# A nanobody against a DUF1330 protein, change by change

The starting design is a 121-residue nanobody that lies against a largely helical surface of its target, a DUF1330 domain-containing protein from an unclassified Synechococcus.

Target sequence: MAKGYWNVAGSITNPEGMGAYLTAAQPYLAKCGARFLCRDLQTDVREGTAGHLTVIIEFESLAAAQAAYEAPEYQEMLKLRQPHSDVSLSIIEEGDHAGH

Starting nanobody: QVQLVESGGGLVQAGGSLRLSCAASGFTSNILSMGWYRQAPGKQRELVAAISSDGSAFYADFVKGRFTISRGNAKNTVYLQMNSLSVEDTAVYYCATLVRLGRGIYFKEYWGQGTQVTVSS

In silico complex, binder last:
């Protein structure tokens, strides 16, 4: 079954406020069957305006990745993250989906 | 030596209350959050609540407004006020801290030894 991913890029703008999110999110994601493929805190930006943080999280499927984001528990965690960061989070499916 | 010492566990009747305390010592780095986890026999450890250094708190869904996490006047102390306890709350409760190491961007968790909470019907 094709994997699903959270593709996160951006910056932590207030580390002191991130603690509760960081503590809650990791066990939540483990419970969802997720694993960190990449967690880069010093992203080597070559083009564009991406921030210092890049995170790629793998889920068992696209549906699992979407459900983990949409779950009420995660939506409460977002409230802890969003005031202290400036990130883009997108959800993608494994494979080449461009014009094949 | 970093130490986390939990206290306040014990036996309580269903519907009752307990207040857990955790004192952290030996930390030379910034504590970003403190939190409580629990583990019942045969189950995985699960987050109960966490609080950031700025006072922002997170609660697991099963808490349903019954528990309150707070920091003490000394910033290295955290409390968990547990009200309306039921038998499903019976578990070992662990205090944990998330710490930023030095001036880097690396984080580490430290754990206490746990305190038993037993709720009788």
């Amino acid at each position: 079954m094709a994997k699903g991913y959270w593709n996160v890029a951006g910056s932590i703008t207030n580390p002191e406020g991130m603690g509760a999110y960081l503590t809650a999110a990791q066990p939540y994601l483990a419970k969802c069957g997720a694993r960190f493929l990449c967690r880069d805190l010093q992203t080597d930006v070559r083009e564009g305006t991406a921030g210092h943080l890049t995170v790629i999280i793998e889920f068992e499927s696209l549906a699992a990745a979407q459900a983990a984001y949409e779950a009420p528990e995660y939506q409460e965690m977002l409230k802890l993250r969003q005031p202290h960061s400036d990130v883009s989070l997108s959800i993608i499916e494994e494979g080449d989906h461009a014009g094949h | 030596q970093v130490q986390l010492v939990e206290s306040g566990g014990g036996l309580v009747q269903a519907g009752g209350s307990l207040r857990l305390s955790c004192a952290a010592s030996g930390f030379t780095s910034n504590i970003l959050s403190m939190g409580w986890y629990r583990q019942a026999p045969g189950k995985q450890r699960e987050l109960v609540a966490a609080i950031s250094s700025d006072g922002s708190a997170f609660y697991a869904d099963f808490v349903k407004g019954r528990f309150t996490i707070s920091r003490g006047n000394a910033k290295n102390t955290v409390y968990l006020q547990m009200n309306s306890l039921s038998v499903e709350d019976t578990a070992v409760y662990y205090c944990a801290t998330l710490v930023r190491l030095g001036r880097g961007i690396y984080f580490k968790e430290y754990w206490g030894q746990g305190t038993q909470v037993t709720v009788s019907s």

The structures and binding effects described here are computed, so they are plausible estimates and not measurements. Numbering is sequential along each chain and follows no antibody scheme.

Of the nanobody's three binding loops, CDR1 and CDR2 use Ser33, Ser52 and Ser53 to hydrogen-bond to the target between Glu16 and Thr23. Binder Leu47 and Ala50 rest on target Thr23, and binder Phe58 lies against target Ala24, Met77 and Leu80. In CDR3, Leu98 and Phe107 meet target Leu22, while Ile105 reaches target Leu41. Each trial changes the template, meaning the best design so far.

## Trial 1: L32D

The L32D mutant is predicted to bind less avidly than the template. Leu32, in CDR1, only grazes target Pro15, Glu16 and Gly19, yet with aspartate there the nanobody cannot be placed reliably. A negative charge near target Glu16 may be the problem. Leucine stays.

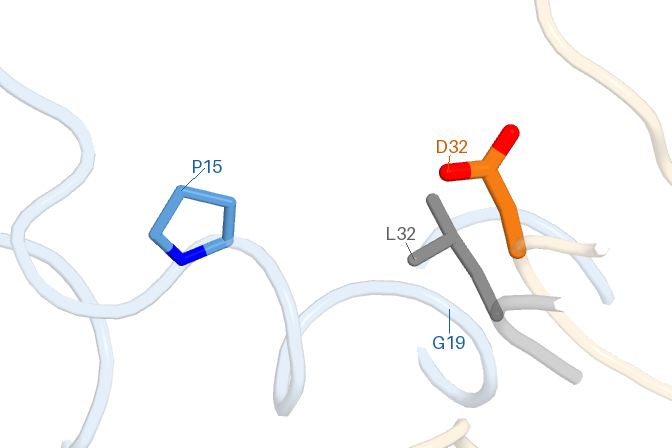
L32D beside target Pro15 and Gly19, with the old side chain gray, the new one orange and target residues blue. In every panel, a dashed line is a polar contact in that particular model; the description keeps to bonds found in a majority of the models.

## Trial 2: D54Q and I105L

With D54Q and I105L in place, the binder is predicted to outperform the template. In CDR2, Asp54 merely brushes target Glu16, Gly17 and His84, whereas Gln54 lies against Glu16 and Gly17 and hydrogen-bonds to target Asn14. A longer, neutral side chain plausibly suits this acidic neighborhood. In CDR3, Leu105 keeps isoleucine's contact with target Leu41 and adds target Ile12 and His52.

Nearby, binder Ser52 trades its hydrogen bonds to the target backbone for packing against Gly19, and binder Leu32 and Ala50 settle onto target Glu16 and Ala20, respectively. This trial alone cannot divide the credit. Both changes enter the template.

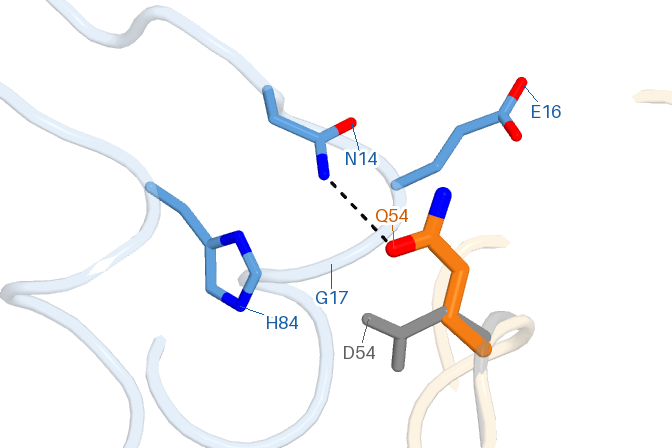
D54Q with target Asn14, Glu16, Gly17 and His84.

## Trial 3: L32F

The short version for L32F: much worse predicted binding. Binder Leu32 now rests against target Glu16, and phenylalanine leaves the complex without a dependable arrangement. The ring is presumably too bulky or rigid for this spot, so the change is dropped.

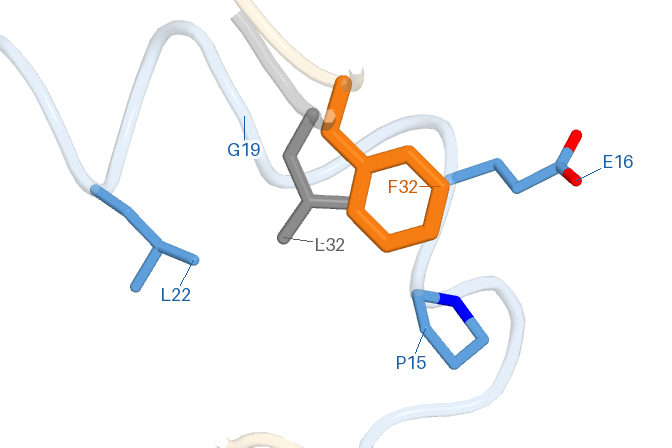
L32F with target Pro15, Glu16, Gly19 and Leu22.

## Trial 4: L32K and A50D

If L32K and A50D are introduced, binding is expected to weaken sharply. In the template, Leu32 touches target Glu16, and Ala50 of CDR2 fits against target Ala20 and Thr23. The variant has no trustworthy placement. Burying charges where nonpolar groups sat is probably costly, though either change could be responsible. Neither is kept.

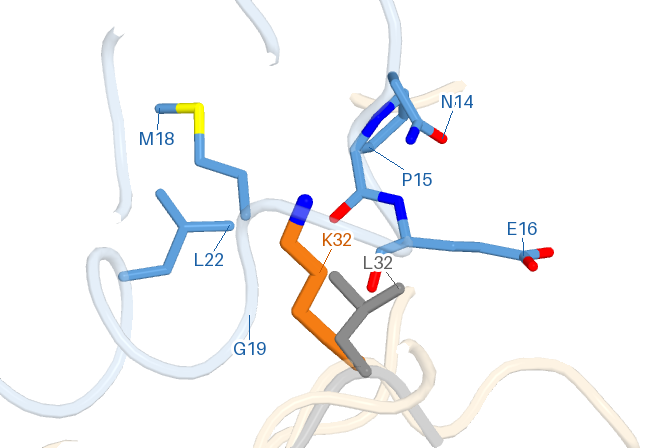
L32K laid onto the earlier design's pose, with target residues including Pro15, Glu16 and Gly19.

## Trial 5: L105I

For the L105I variant, computed binding strength stays about level. Restoring isoleucine in CDR3 gives up target Ile12 and His52 but retains Leu41. Those extra contacts therefore seem to matter little, which points to D54Q as the main source of the gain in trial 2. The template keeps Leu105.

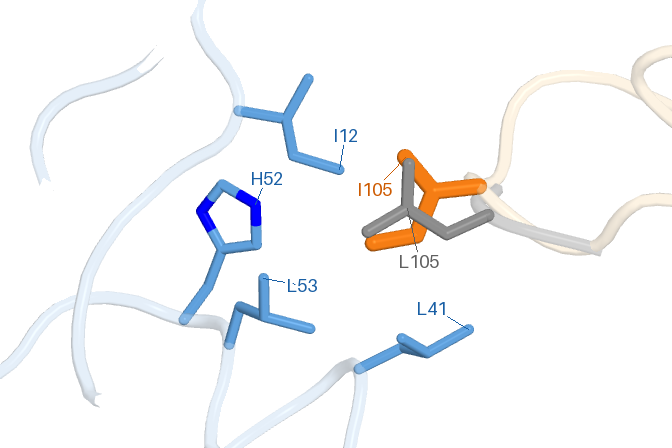
L105I with target Ile12, Leu41, His52 and Leu53.

## Trial 6: S53H

S53H is predicted to be unfavorable for binding. Ser53, in CDR2, hydrogen-bonds to the backbone of target Glu16, while histidine finds no lasting partner. The bond from binder Gln54 to target Asn14 also disappears, along with some neighboring CDR2 packing. New contacts, including a bond from framework Tyr37 to the backbone of target Thr23, apparently cannot compensate. Serine stays.

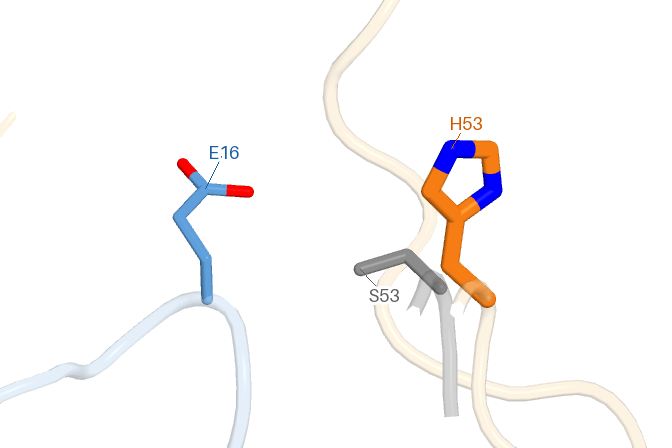
S53H with target Glu16.

## Trial 7: S56G

The S56G mutant is expected to bind more avidly than the template. Ser56, in CDR2, skims target Gly17, Ala20 and Leu80, and glycine remains just within reach of the latter two. The contacts do not explain the gain. Glycine permits backbone angles that other residues disfavor, so it may let the loop sit with less strain. S56G joins the template.

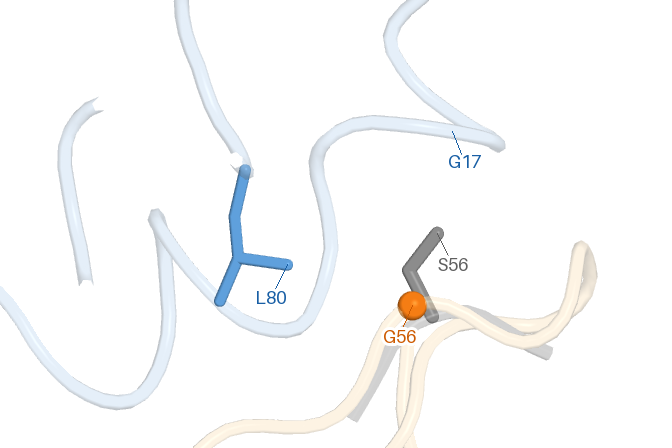
S56G with target Gly17 and Leu80.

## Trial 8: Y106E

With Y106E in place, the binder roughly matches the template in predicted binding. Tyrosine and glutamate at this CDR3 position both make only glancing contact with target Leu41. Tolerance of such different chemistry suggests a side chain that mostly faces solvent. Tyr106 is retained.

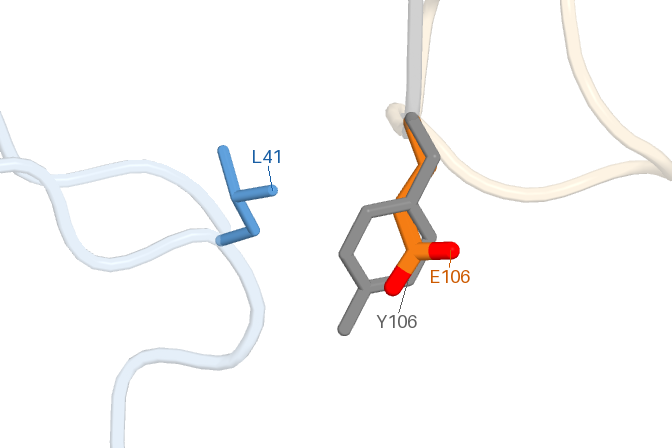
Y106E with target Leu41.

## Trial 9: S33T

The forecast for S33T: far worse binding. Ser33, in CDR1, sits against target Gly19 and hydrogen-bonds to target Thr23. With threonine, no convincing complex emerges. Threonine keeps the hydroxyl but adds a methyl group, and the close approach that the target's glycine allows probably leaves no room for it. The change is discarded.

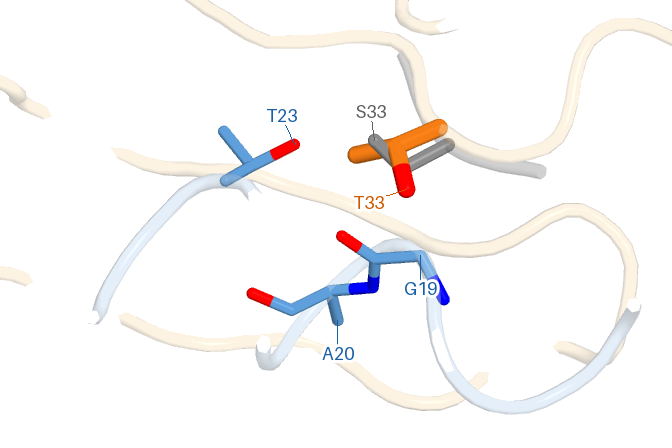
S33T with target Gly19, Ala20 and Thr23.

## Trial 10: S52V

If S52V is introduced, modelled binding weakens greatly. Binder Ser52 also presses against target Gly19, and the valine variant cannot be positioned with confidence. Like threonine, valine branches close to the backbone, so crowding is again a reasonable inference, although the lost hydroxyl may matter too. Ser52 stays.

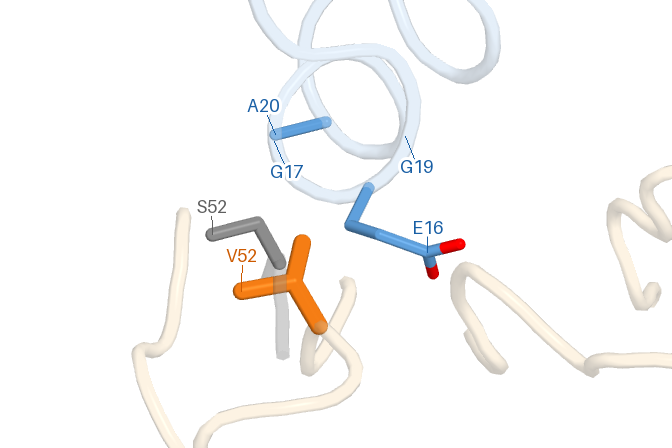
S52V with target Glu16, Gly17, Gly19 and Ala20.

## Trial 11: S53N

For the S53N variant, predicted binding strength shrinks. Asparagine still hydrogen-bonds to target Glu16, but serine's bond to that residue's backbone is gone. Binder Arg100 gains contact with target Pro15. Together with S53H, this suggests that the position needs a small side chain able to bond to the main chain. The template is unchanged.

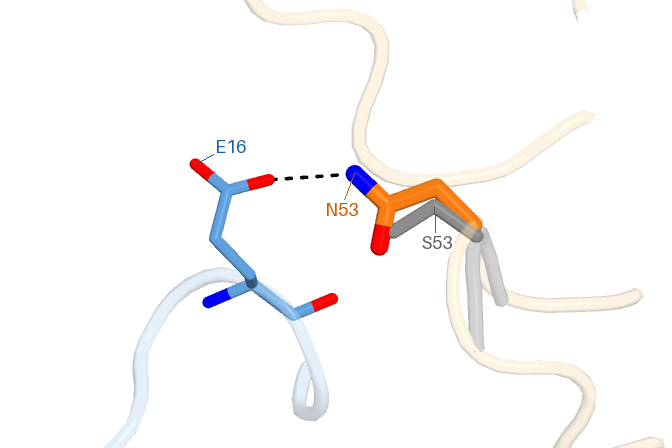
S53N with target Glu16.

## Trial 12: S29N

S29N is computed to be about neutral for binding. Neither serine nor asparagine at this CDR1 position makes sustained contact with the target, so there is presumably little to gain or lose. The change is not carried forward.

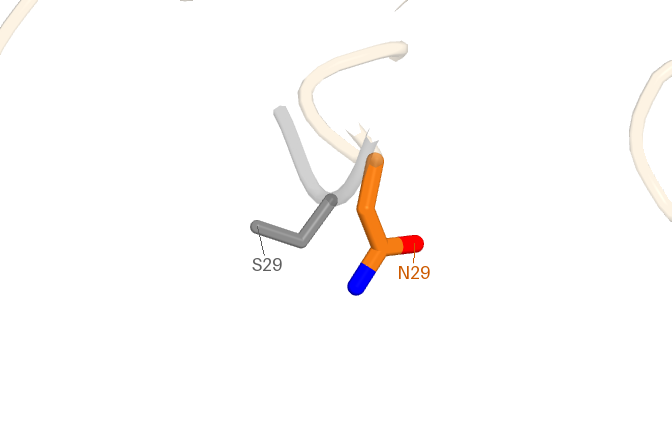
S29N, with no target residue close enough to be drawn.

## Trial 13: A57L

The A57L mutant is predicted to bind far less avidly than the template. Both alanine and leucine at this CDR2 position only graze target Leu80. Elsewhere, target Ala20 exchanges its contact with binder Ala50 for one with Ser52, and binder Arg100 and Leu105 meet target Pro15. These shifts do not account for so large a loss, though the bigger side chain may distort the loop. Alanine stays.

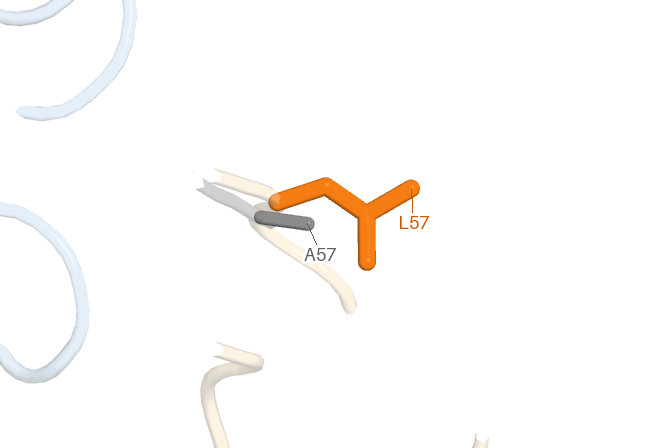
A57L, with no target residue near enough to be shown.

## Trial 14: L32V and F58Y

With L32V and F58Y in place, the binder is expected to perform about as well as the template. Binder Leu32 lies against target Pro15 and Glu16, whereas valine meets Glu16 and Gly19. In CDR2, Phe58 covers target Ala24, Glu73, Met77 and Leu80. Tyrosine keeps the nonpolar partners and hydrogen-bonds to Glu73.

Both changes preserve the general character of the side chain, which may be why the pair is tolerated, although opposing effects could also cancel. Neither is adopted.

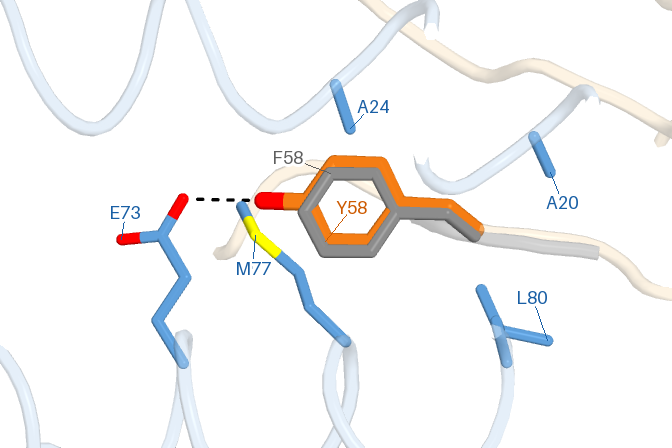
F58Y with target Ala20, Ala24, Glu73, Met77 and Leu80.

## Trial 15: Q54S and F58V

In brief, for Q54S with F58V: much weaker predicted binding. Binder Ser54 loses glutamine's bond to target Asn14 and scarcely reaches Glu16 and Gly17. Binder Val58 touches target Ala20 and Ala24 but gives up Glu73, Met77 and Leu80. Binder Ser52 regains bonds to the backbone of target Gly19 and Ala20, without rescuing the design. Both new side chains seem too short, but their effects cannot be separated. Both are dropped.

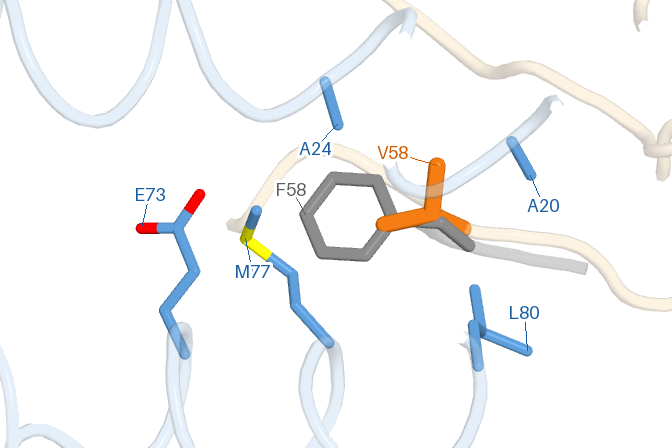
F58V with target Ala20, Ala24, Glu73, Met77 and Leu80.

## Trial 16: Q54D and G104T

If Q54D and G104T are introduced, binding is predicted to weaken. Binder Asp54 hydrogen-bonds to target His84, but loses glutamine's hold on target Asn14, Glu16 and Gly17. Binder Ser52 again switches from packing to backbone bonds. Position 104, in CDR3, has no stable target contact as either glycine or threonine. The result fits a preference for Gln54, though an effect of Thr104 on loop shape cannot be excluded. The template stands.

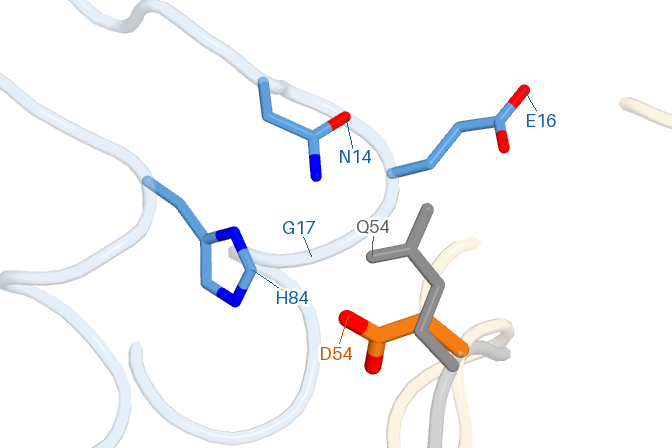
Q54D with target Asn14, Glu16, Gly17 and His84.

## Trial 17: R100L

For the R100L variant, computed binding strength grows. Arg100, in CDR3, lightly touches target Pro15, and leucine just as lightly touches target Leu41. Its neighbors rearrange: binder Phe107 gains target Leu41, while binder Leu105 leaves target Ile12 and Leu41 for Gln42. The benefit may thus be indirect, with an uncharged residue helping CDR3 settle on this largely nonpolar patch. R100L joins the template.

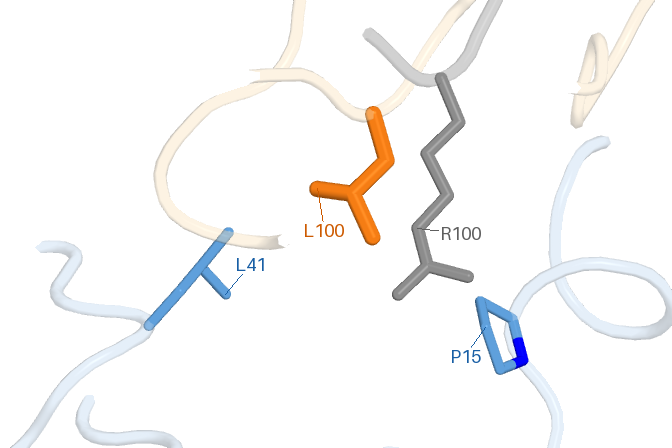
R100L with target Pro15 and Leu41.

## Trial 18: S33R and S52N

S33R with S52N is predicted to be highly unfavorable for binding. In the template, Ser33 engages target Gly19 and Thr23, and Ser52 lies against target Gly17 and Gly19. The variant yields no reliable bound arrangement. Crowding against the helix would fit trials 9 and 10, though neither change is tested alone. Both serines stay.

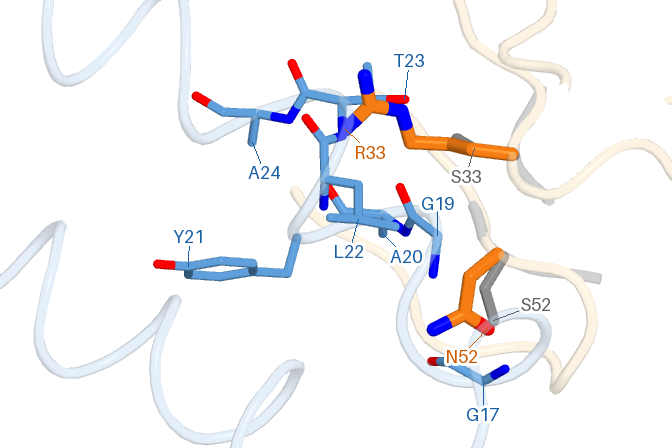
S33R and S52N laid onto the earlier design's pose, with target residues including Gly17, Gly19, Ala20 and Thr23.

## The final design

The best design is the one from trial 17, carrying D54Q, S56G, R100L and I105L. It is predicted to bind far better than the start, and its interface is modelled with confidence.

Final nanobody: QVQLVESGGGLVQAGGSLRLSCAASGFTSNILSMGWYRQAPGKQRELVAAISSQGGAFYADFVKGRFTISRGNAKNTVYLQMNSLSVEDTAVYYCATLVLLGRGLYFKEYWGQGTQVTVSS

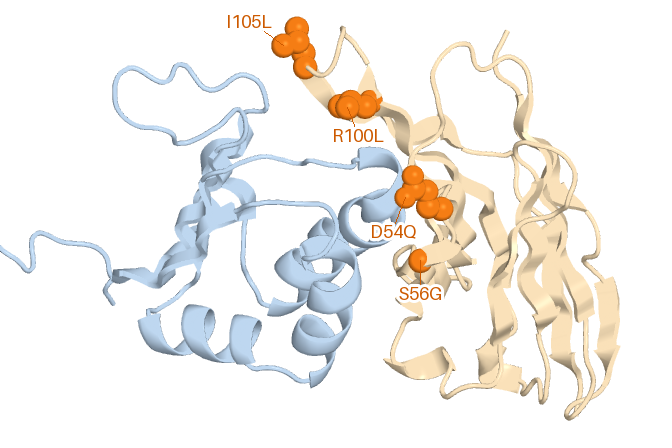
The whole final complex, with the target pale blue, the binder pale orange and side chains that differ from the start as orange spheres.

## What this target wants from a binder

The predictions favor small side chains facing the target helix around Gly19 and Thr23: serine at binder positions 33, 52 and 53, alongside Ala50. Every replacement tried there belongs to a poorer design, though Ala50 changes only as part of a pair.

Around that core, they favor a neutral glutamine at binder position 54 to reach target Asn14, and probably an aromatic ring at 58 to cover target Ala24, Met77 and Leu80. CDR2 does best with glycine at 56 and alanine at 57. Binder position 32 appears to suit a medium aliphatic residue. In CDR3, leucine is preferred to arginine at 100, while Leu98 and Phe107 supply nonpolar contact around target Leu22 and Leu41. Binder positions 29, 105 and 106 tolerate the alternatives tried.

The predictions argue against bulk or branching at the core serines, charge or a large ring at binder position 32, leucine at 57, and shortening 54 and 58 together. They appear to reward a close, uncrowded fit to the helix more consistently than they reward a new hydrogen bond.